# Tuning an antibody Fv against a STAS domain protein

The target is a STAS domain-containing protein from Hymenobacter, possibly a single domain of it. Its site is largely helical and mixes aromatic, aliphatic and charged side chains.

Target sequence: MATTATFTVHASSQQTNAGLSLRGSCHSTSAARQLEQAVSELLAAGRPFIWVDCRYLLFLSWHGQRAVFNAHQQARQAGCTLYWCGFTPSVRGQLADTGLHLLLNLLPAGSYQGPTALLKEPLPAALHTRTFKQ

Starting Fv: VH: EVQLVESGGGLVQPGGSLRLSCAASGFTYDDYQIHWVRQAPGKGLEWVAAIIPFLDQTYYADSVKGRFTISADTSKNTAYLQMNSLRAEDTAVYYCSRRELDSPVYVWGQGTLVTVSS VL: DIQMTQSPSSLSASVGDRVTITCRASQDILDRLAWYQQKPGKAPKLLIYSATSLQSGVPSRFSGSRSGTDFTLTISSLQPEDFATYYCQQRYSVARTFGQGTKVEIK

The predicted pose of the binder on its target:
């Protein structure tokens, strides 16, 4: 299986609403760390929840899964709930393999209530983007 | 390539305790799962317990909950199964198996025999 | 826990026979199913992972298939070294539960 797609993390925040969109394939420690950093930046505003769009995430290595777990822990410590929306069947299988799916707040893609700009293809240029070639 | 060696098996009376070790050697990674699987003489494979250190989570089969404790020391590349309140039905060969990173393959040890009898 | 119902519990076959072993999961497990071969006194050996993927070094006479929650291991032409016990294992949840096993014996 070729898992070389570029990994990008896109953020959008509004006064009461914040979200991320995860896209591509997360393979490396440095790409995974950028996911953690994106969550940490959104948490700084003291929000009760953050919406994570996962519809276009194709692959999540163990490095990526560690980053997801660390983000979950950071959010818990900050009193914030992360809602992970629309993981593909392939990625859900990866999460099940480690049991991470039992710890996360998983929702269908249609339950996403974060900034709608993050759902667009292509993404608006005004969004904060972290791009990593792996 | 990772190699696993189980140890700590032996003969014990009902109600007794044993601690099994699963030592990994060779090339290893920090992100892993350890599973203990047992096989009673002439019987099938039974999953017993798992530890996934990066999640700080442990999991147990209903048949051993409250009696067995799995742990891992990543710095020593060793996992442990503490077995308390042993019963005759715990008599089995105990295997550890380890999966690293995104590999679909588990490495298995050769097993250690635990016999619980009066 | 996810229950794996494996059948048959045993079968007798001759060299060259086509052998089919099935497992049914108690819930959807996607393609998270492995098949193992075990010979007496040995640790289990992985044959198939992800329901259909042949492990490196395993002969091509072994194959796996999936239809919903029903999984099948097939040996297209049984060889003398294939007389062993076979187990399915679900890998969907952390509790890696096994089927009860199928002993393949020489007829």
């Amino acid at each position: 299986m070729a898992t070389t797609a570029t990994f990008t993390v896109h953020a959008s925040s509004q006064q009461t609403n914040a979200g991320l969109s995860l896209r591509g394939s997360c393979h490396s420690t440095s790409a995974a760390r950028q996911l953690e950093q994106a969550v940490s930046e959104l948490l700084a505003a003291g929000r009760p929840f953050i919406w994570v769009d996962c519809r276009y995430l194709l692959f999540l290595s163990w490095h990526g899964q560690r980053a997801v777990f660390n983000a979950h822990q950071q959010a818990r410590q900050a009193g914030c709930t992360l809602y992970w929306c629309g993981f593909t069947p392939s990625v859900r299988g990866q999460l099940a393999d480690t049991g991470l799916h039992l710890l996360l707040n998983l929702l269908p893609a249609g339950s996403y209530q974060g900034p709608t700009a993050l759902l667009k293809e292509p993404l608006p240029a005004a969004l904060h983007t972290r791009t990593f070639k792996q | 390539e990772v190699q696993l060696v189980e140890s700590g098996g032996g003969l014990v009376q009902p109600g007794g305790s044993l601690r099994l070790s699963c030592a990994a050697s060779g090339f290893t990674y920090d992100d892993y799962q350890i599973h203990w699987v047992r096989q009673a003489p002439g019987k099938g494979l039974e999953w017993v317990a798992a530890i996934i250190p990066f999640l700080d989570q442990t999991y147990y089969a209903d048949s051993v909950k409250g009696r067995f404790t799995i742990s891992a020391d990543t710095s020593k590349n060793t996992a442990y199964l503490q077995m308390n309140s042993l019963r005759a039905e715990d008599t089995a060969v105990y295997y550890c198996s380890r999966r690293e990173l995104d590999s679909p393959v588990y490495v298995w040890g050769q097993g250690t025999l635990v016999t619980v009898s009066s | 826990d996810i229950q794996m119902t494996q059948s048959p519990s045993s079968l007798s076959a001759s060299v060259g026979d086509r052998v089919t072993i099935t497992c049914r999961a108690s819930q959807d497990i996607l393609d998270r199913l492995a098949w193992y071969q075990q010979k007496p006194g040995k640790a289990p050996k992985l044959l198939i992972y992800s329901a259909t993927s042949l492990q490196s070094g395993v002969p091509s006479r072994f194959s796996g298939s999936r239809s919903g929650t029903d999984f099948t291991l097939t040996i297209s032409s049984l060889q003398p070294e294939d007389f062993a016990t076979y187990y399915c294992q679900q890998r969907y949840s952390v509790a890696r539960t096994f089927g009860q096993g199928t002993k393949v014996e020489i007829k």

None of these antibodies was made or assayed; all structures and binding effects are predictions.

The site spans target residues F59 to F69 and P89 to L103. Antibody residues carry a VH or VL label and are numbered sequentially along each chain; unlabelled residues belong to the target. Each trial was compared with the working design, the best found up to that point.

## The heavy-chain loops

With VH Q33E + VH L101P, predicted binding was comparable. In CDR-H1, the glutamine had hydrogen-bonded to the D97 backbone, whereas glutamate only grazed D97 and T98. In CDR-H3, proline gave up the leucine's packing on W62. New contact between VH L55 and T98 may have compensated. The working design stayed unchanged.

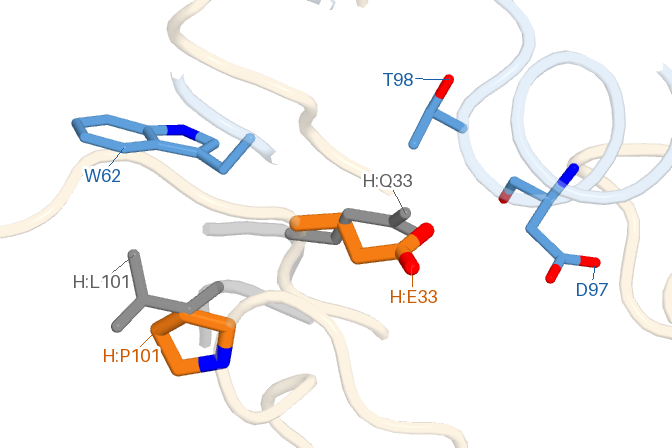
VH Q33E + VH L101P near target W62, D97 and T98, with old side chains gray, new ones orange and target residues blue. Only one of the repeated predictions is pictured each time, with dashes for its possible hydrogen bonds; the text goes by what most predictions agree on, which may be fewer bonds.

The predicted outcome of VH I34M + VH P53S was a more stable complex. Neither position, in CDR-H1 and CDR-H2 respectively, held a steady target contact before or after, so the effect was probably indirect, perhaps through loop shape. VH Y59 gained packing and a backbone hydrogen bond at T98, and VH Q33 bonded to the D97 side chain, although VH D102 lost its bond to the W62 backbone. Both mutations entered the working design.

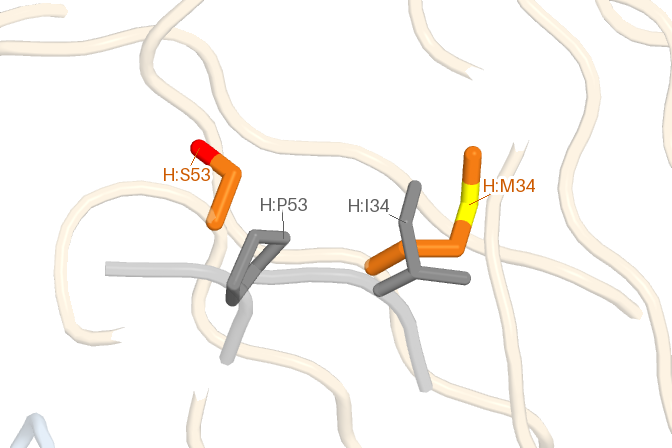
VH I34M + VH P53S, with no target residue close enough to draw.

## CDR-L3 and the heavy chain around D97 and T98

VH F54I + VL R96L was likely a large setback. In CDR-H2, the phenylalanine had packed on W62, R66 and T98; isoleucine still met W62 and T98 and bonded to R66 through its backbone. In CDR-L3, the arginine had formed a salt bridge with D97 and a hydrogen bond to its backbone, neither of which a leucine side chain can supply. The pose shifted, and the pair was dropped.

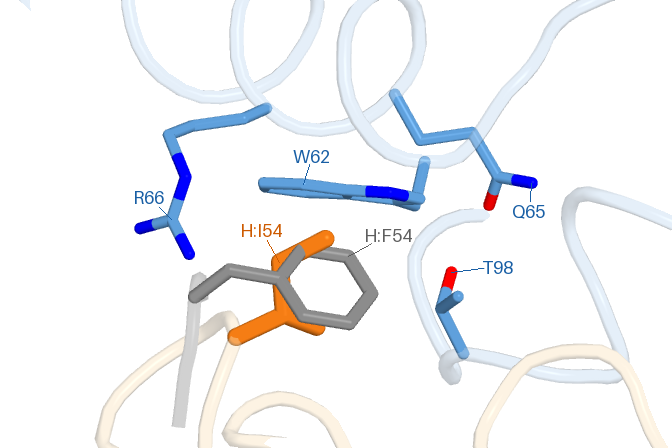
VH F54I with target W62, Q65, R66 and T98.

When VH L101M + VL R96G was tried, predicted binding was poorer. Methionine kept the leucine's W62 packing and also reached T98, but glycine abandoned D97. VL R32 formed its own salt bridge to that aspartate, apparently without making up the loss. Neither mutation was kept.

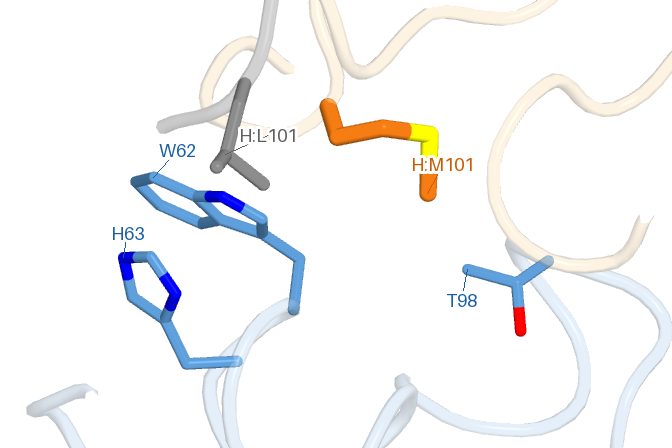
VH L101M with target W62, H63 and T98.

The modelled outcome of VH I52F + VL R96P was a much less stable complex, and the pair was rejected. The larger CDR-H2 side chain extended its packing from T98 to G99, but proline made no steady contact, the pose moved, and VH Y59 left T98. Removal of the VL R96 charge was the common thread with the previous two trials, though their partner mutations could also have contributed.

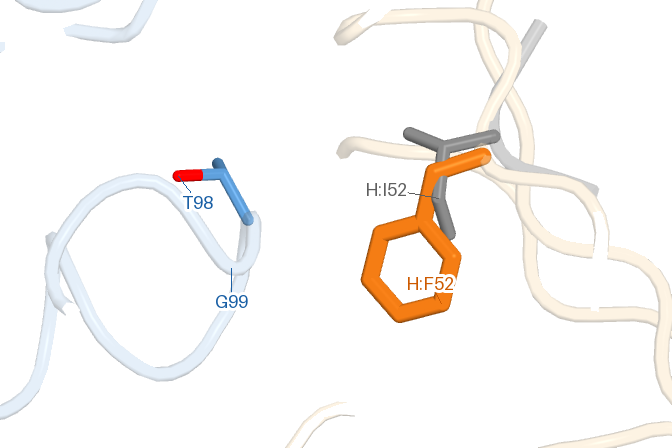
VH I52F with target T98 and G99, the old binder laid onto the new pose.

## The W62 and D97 sides of the site

VH D102N + VL S93A was likely a setback. The CDR-H3 aspartate had only brushed S61 and W62, and asparagine packed on W62. In CDR-L3, alanine lost the serine's faint contact with A96 and D97. These small changes did not readily explain the result, but the pose shifted and VH F54 lost W62. Both were discarded.

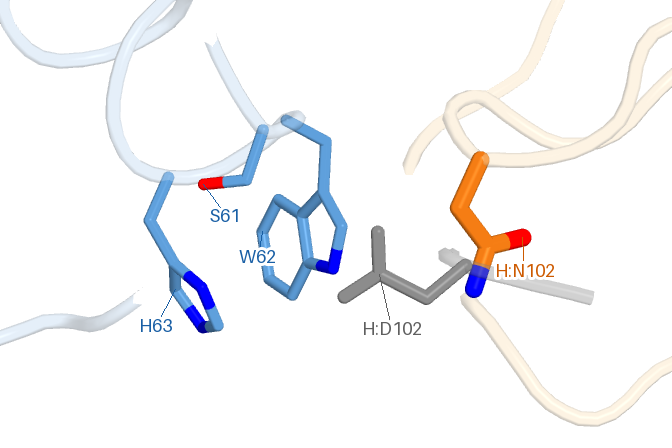
VH D102N with target S61, W62 and H63.

With VH D31N + VH Y59I, binding was expected to be far poorer. In CDR-H1, asparagine packed on W62 but reduced the R66 salt bridge to a hydrogen bond. In CDR-H2, the tyrosine had bonded to the T98 and G99 backbone and packed on both residues and L102. Isoleucine, shorter and lacking a hydroxyl, kept none of this. Either loss could have been costly, and the pair was dropped.

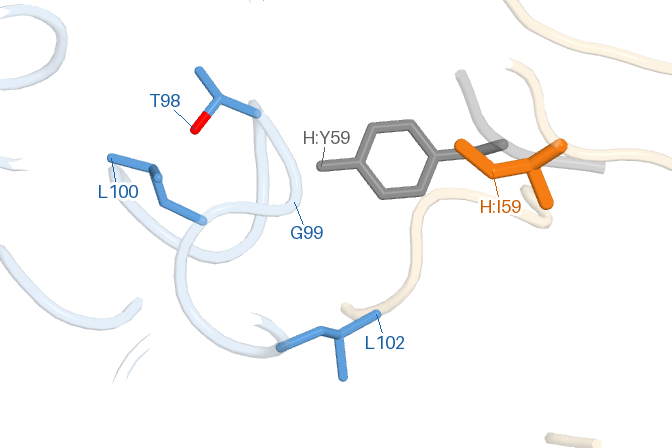
VH Y59I with target T98, G99, L100 and L102.

The computed outcome of VH D102A + VL R91K was strong destabilization. Alanine packed on W62, which the aspartate had only grazed, while the CDR-L3 lysine, like the arginine before it, stayed at the fringe of D97. The direct contacts did not account for so large a change, although the pose again shifted, taking VH F54 off W62 and VH I52 off T98. Neither was retained.

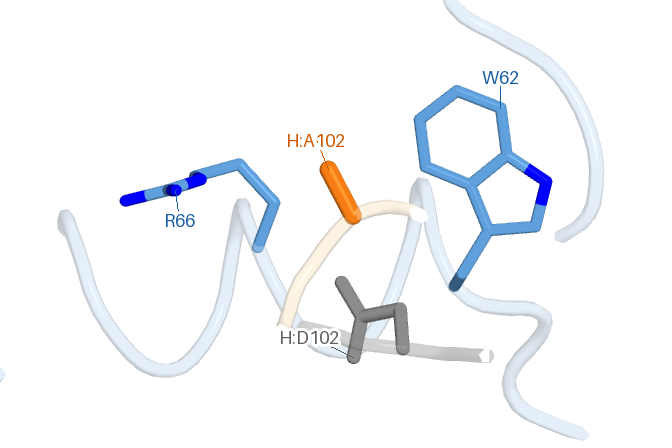
VH D102A with target W62 and R66, the old binder laid onto the new pose.

VH R99Y + VL Y92D was likely a step backward and was rejected. The CDR-H3 arginine had packed on W62 and salt-bridged D97; tyrosine met D97 with only packing and a hydrogen bond. In CDR-L3, aspartate lost the tyrosine's packing on G93 and A96 and its backbone bond with D97. Removing positive charge while adding negative charge plausibly suited this acidic spot poorly.

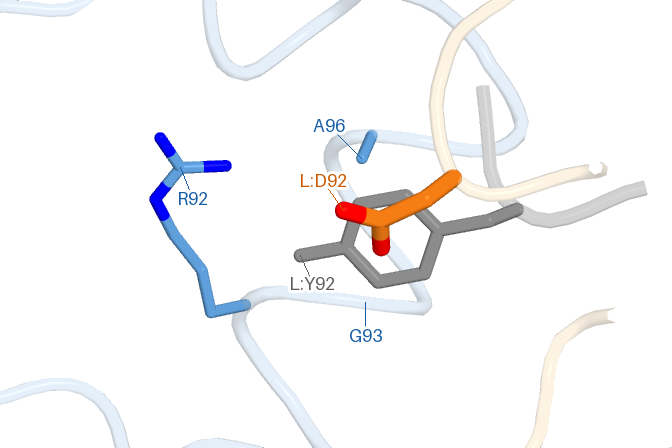
VL Y92D with target R92, G93 and A96.

After VH R99M + VH E100A, both in CDR-H3, modelled binding was poorer. Methionine packed on D97 but could not pair with its charge, and it lost W62. Alanine removed only a glancing W62 contact, making the missing arginine the likelier cause. The pose shifted, and the working design stood.

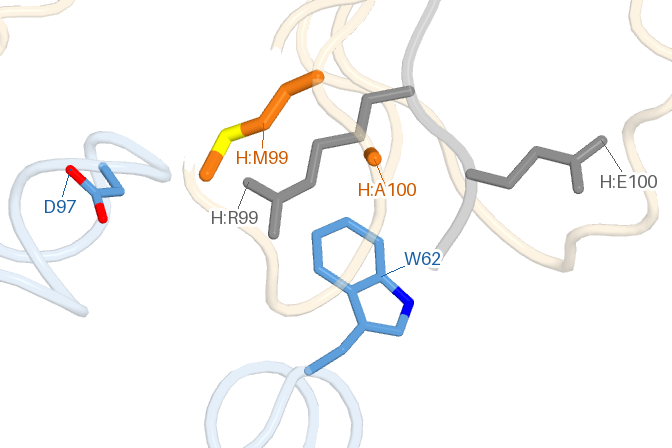
VH R99M + VH E100A with target W62 and D97.

## CDR-H2, CDR-H3 and the light-chain loops

The predicted outcome of VH L55K + VL R32N was a far less stable complex. The CDR-H2 leucine had packed on F69 and L100; lysine kept F69 and bonded to the T98 backbone, but lost L100 and brought charge to a hydrophobic patch. In CDR-L1, asparagine lost the arginine's packing and backbone hydrogen bond at G93. Both changes may have hurt, and neither was kept.

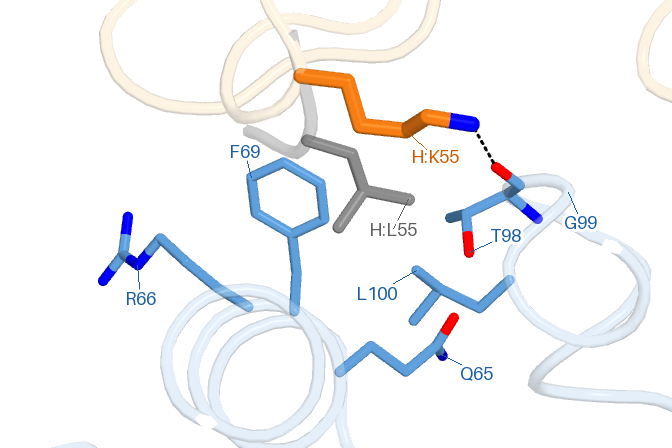
VH L55K with target Q65, R66, F69, T98, G99 and L100.

VH M34I + VL R96K was likely a wash, so the working design kept methionine and arginine. Lysine preserved both the salt bridge and the backbone hydrogen bond with D97, unlike leucine, glycine or proline, suggesting that this position needed a long, positive side chain. The restored VH I34 made no steady contact. Its tolerance hinted that VH P53S had driven the earlier gain, though no variant isolated it.

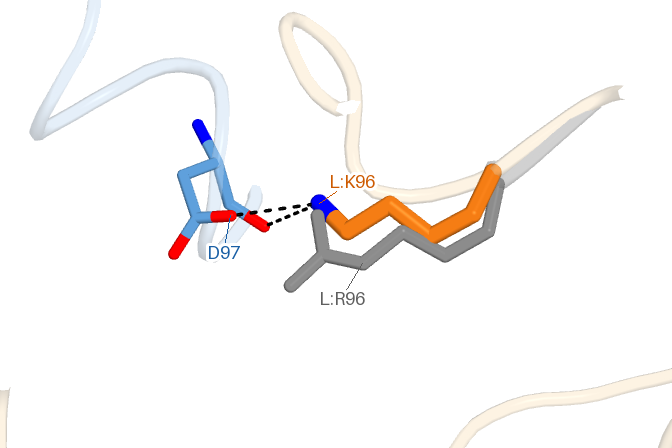
VL R96K with target D97.

With VL L30A + VL R32Y, both in CDR-L1, binding was expected to be much poorer. Alanine lost the leucine's light touch on P89, S90 and G93. Tyrosine exchanged the arginine's hold on G93 for packing on R92, A96 and H101. The pose shifted and VH Y59 lost its T98 hydrogen bond, so the new packing may have come at the heavy chain's expense. The pair was dropped.

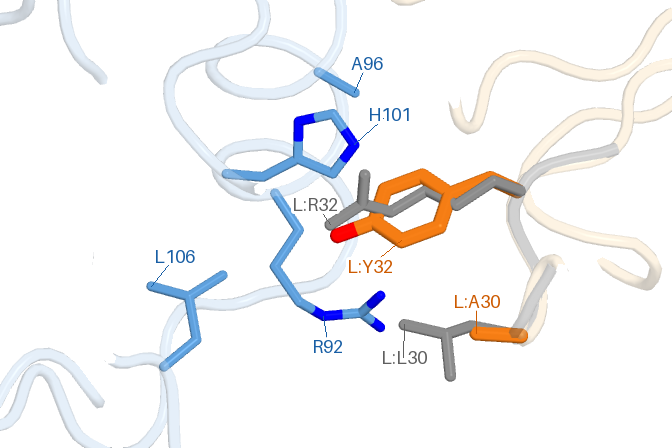
VL R32Y + VL L30A with target R92, A96, H101 and L106, the old binder laid onto the new pose.

The computed outcome of VH F54L + VH D102L was severe destabilization, and both were discarded. The phenylalanine had lain against W62, R66 and T98, and the aspartate beside S61 and W62. The variant could not be placed reliably on the target, so its contacts offered no explanation.

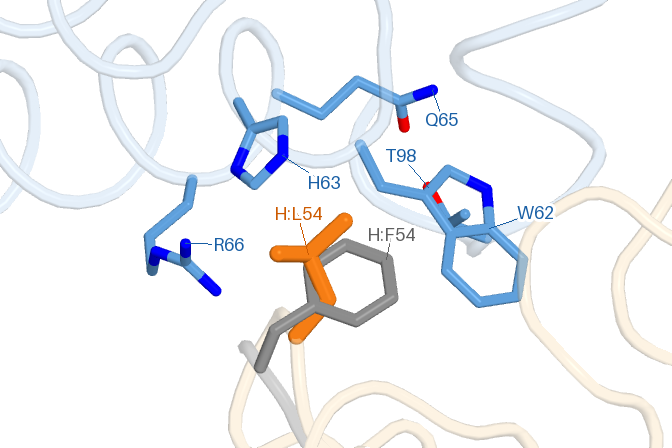
VH F54L with target W62, H63, Q65, R66 and T98, the variant laid onto the earlier design's pose.

VH R99Q + VL R32F was likely a major setback. Glutamine hydrogen-bonded to D97 and packed on it, but lost the salt bridge and W62. Phenylalanine packed on R92, G93, A96 and H101 without the arginine's bond to the G93 backbone, and the pose moved. Added packing again seemed a poor substitute for arginine, and neither mutation was kept.

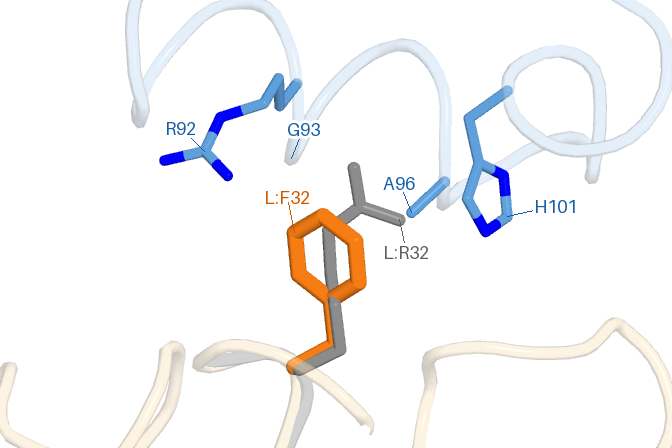
VL R32F with target R92, G93, A96 and H101, the old binder laid onto the new pose.

With VH Y106D + VL S93Q, predicted binding was better. The CDR-H3 position made no steady contact as either residue, and the CDR-L3 glutamine, like serine, only brushed A96 and D97. The gain therefore seemed indirect: VH D31 bonded to H63, and VH D102 packed on S61 and regained the W62 backbone, while VH L101 left W62 and VH Y59 left L102. Both mutations were carried forward.

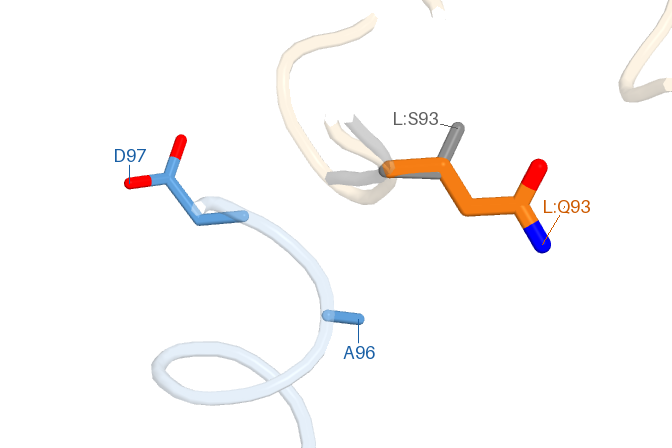
VL S93Q with target A96 and D97.

## What the target wants

The best design combined VH I34M + VH P53S + VH Y106D + VL S93Q. It was predicted to bind far better than the starting Fv, with a confidently modelled interface.

Final Fv: VH: EVQLVESGGGLVQPGGSLRLSCAASGFTYDDYQMHWVRQAPGKGLEWVAAIISFLDQTYYADSVKGRFTISADTSKNTAYLQMNSLRAEDTAVYYCSRRELDSPVDVWGQGTLVTVSS VL: DIQMTQSPSSLSASVGDRVTITCRASQDILDRLAWYQQKPGKAPKLLIYSATSLQSGVPSRFSGSRSGTDFTLTISSLQPEDFATYYCQQRYQVARTFGQGTKVEIK

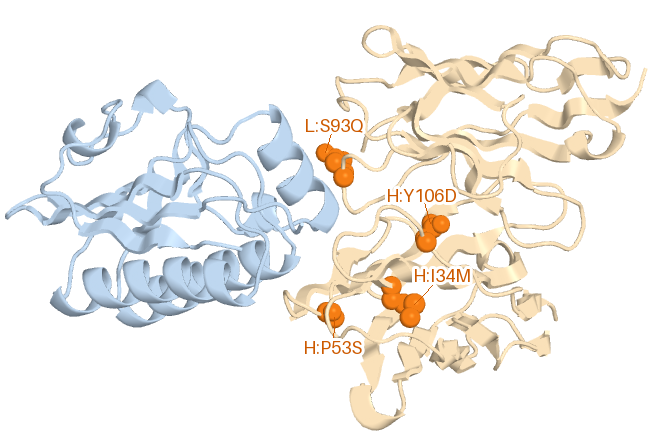
The whole final complex, with the target pale blue, the binder pale orange and side chains that differ from the start as orange spheres.

Because mutations came in pairs, each position's role remains an inference. The predictions favored positive charge around D97: arginine at VH 99 and arginine or lysine at VL 96, supported by hydrogen bonds from VH Q33 and the VL Y92 backbone. They also favored arginine at VL 32 against G93, aspartate at VH 31 facing R66, and aspartate at VH 102 beside S61 and W62.

In CDR-H2, they favored phenylalanine at VH 54 against W62, R66 and T98, leucine at VH 55 on F69 and L100, and tyrosine at VH 59 bonding to the T98 and G99 backbone.

The changes to avoid, by these predictions, were neutralizing the salt bridges, shrinking those aromatic side chains, charging the hydrophobic patch and putting an aromatic ring at VL 32. The predicted gains came from keeping the main contacts and altering positions with little or no direct contact.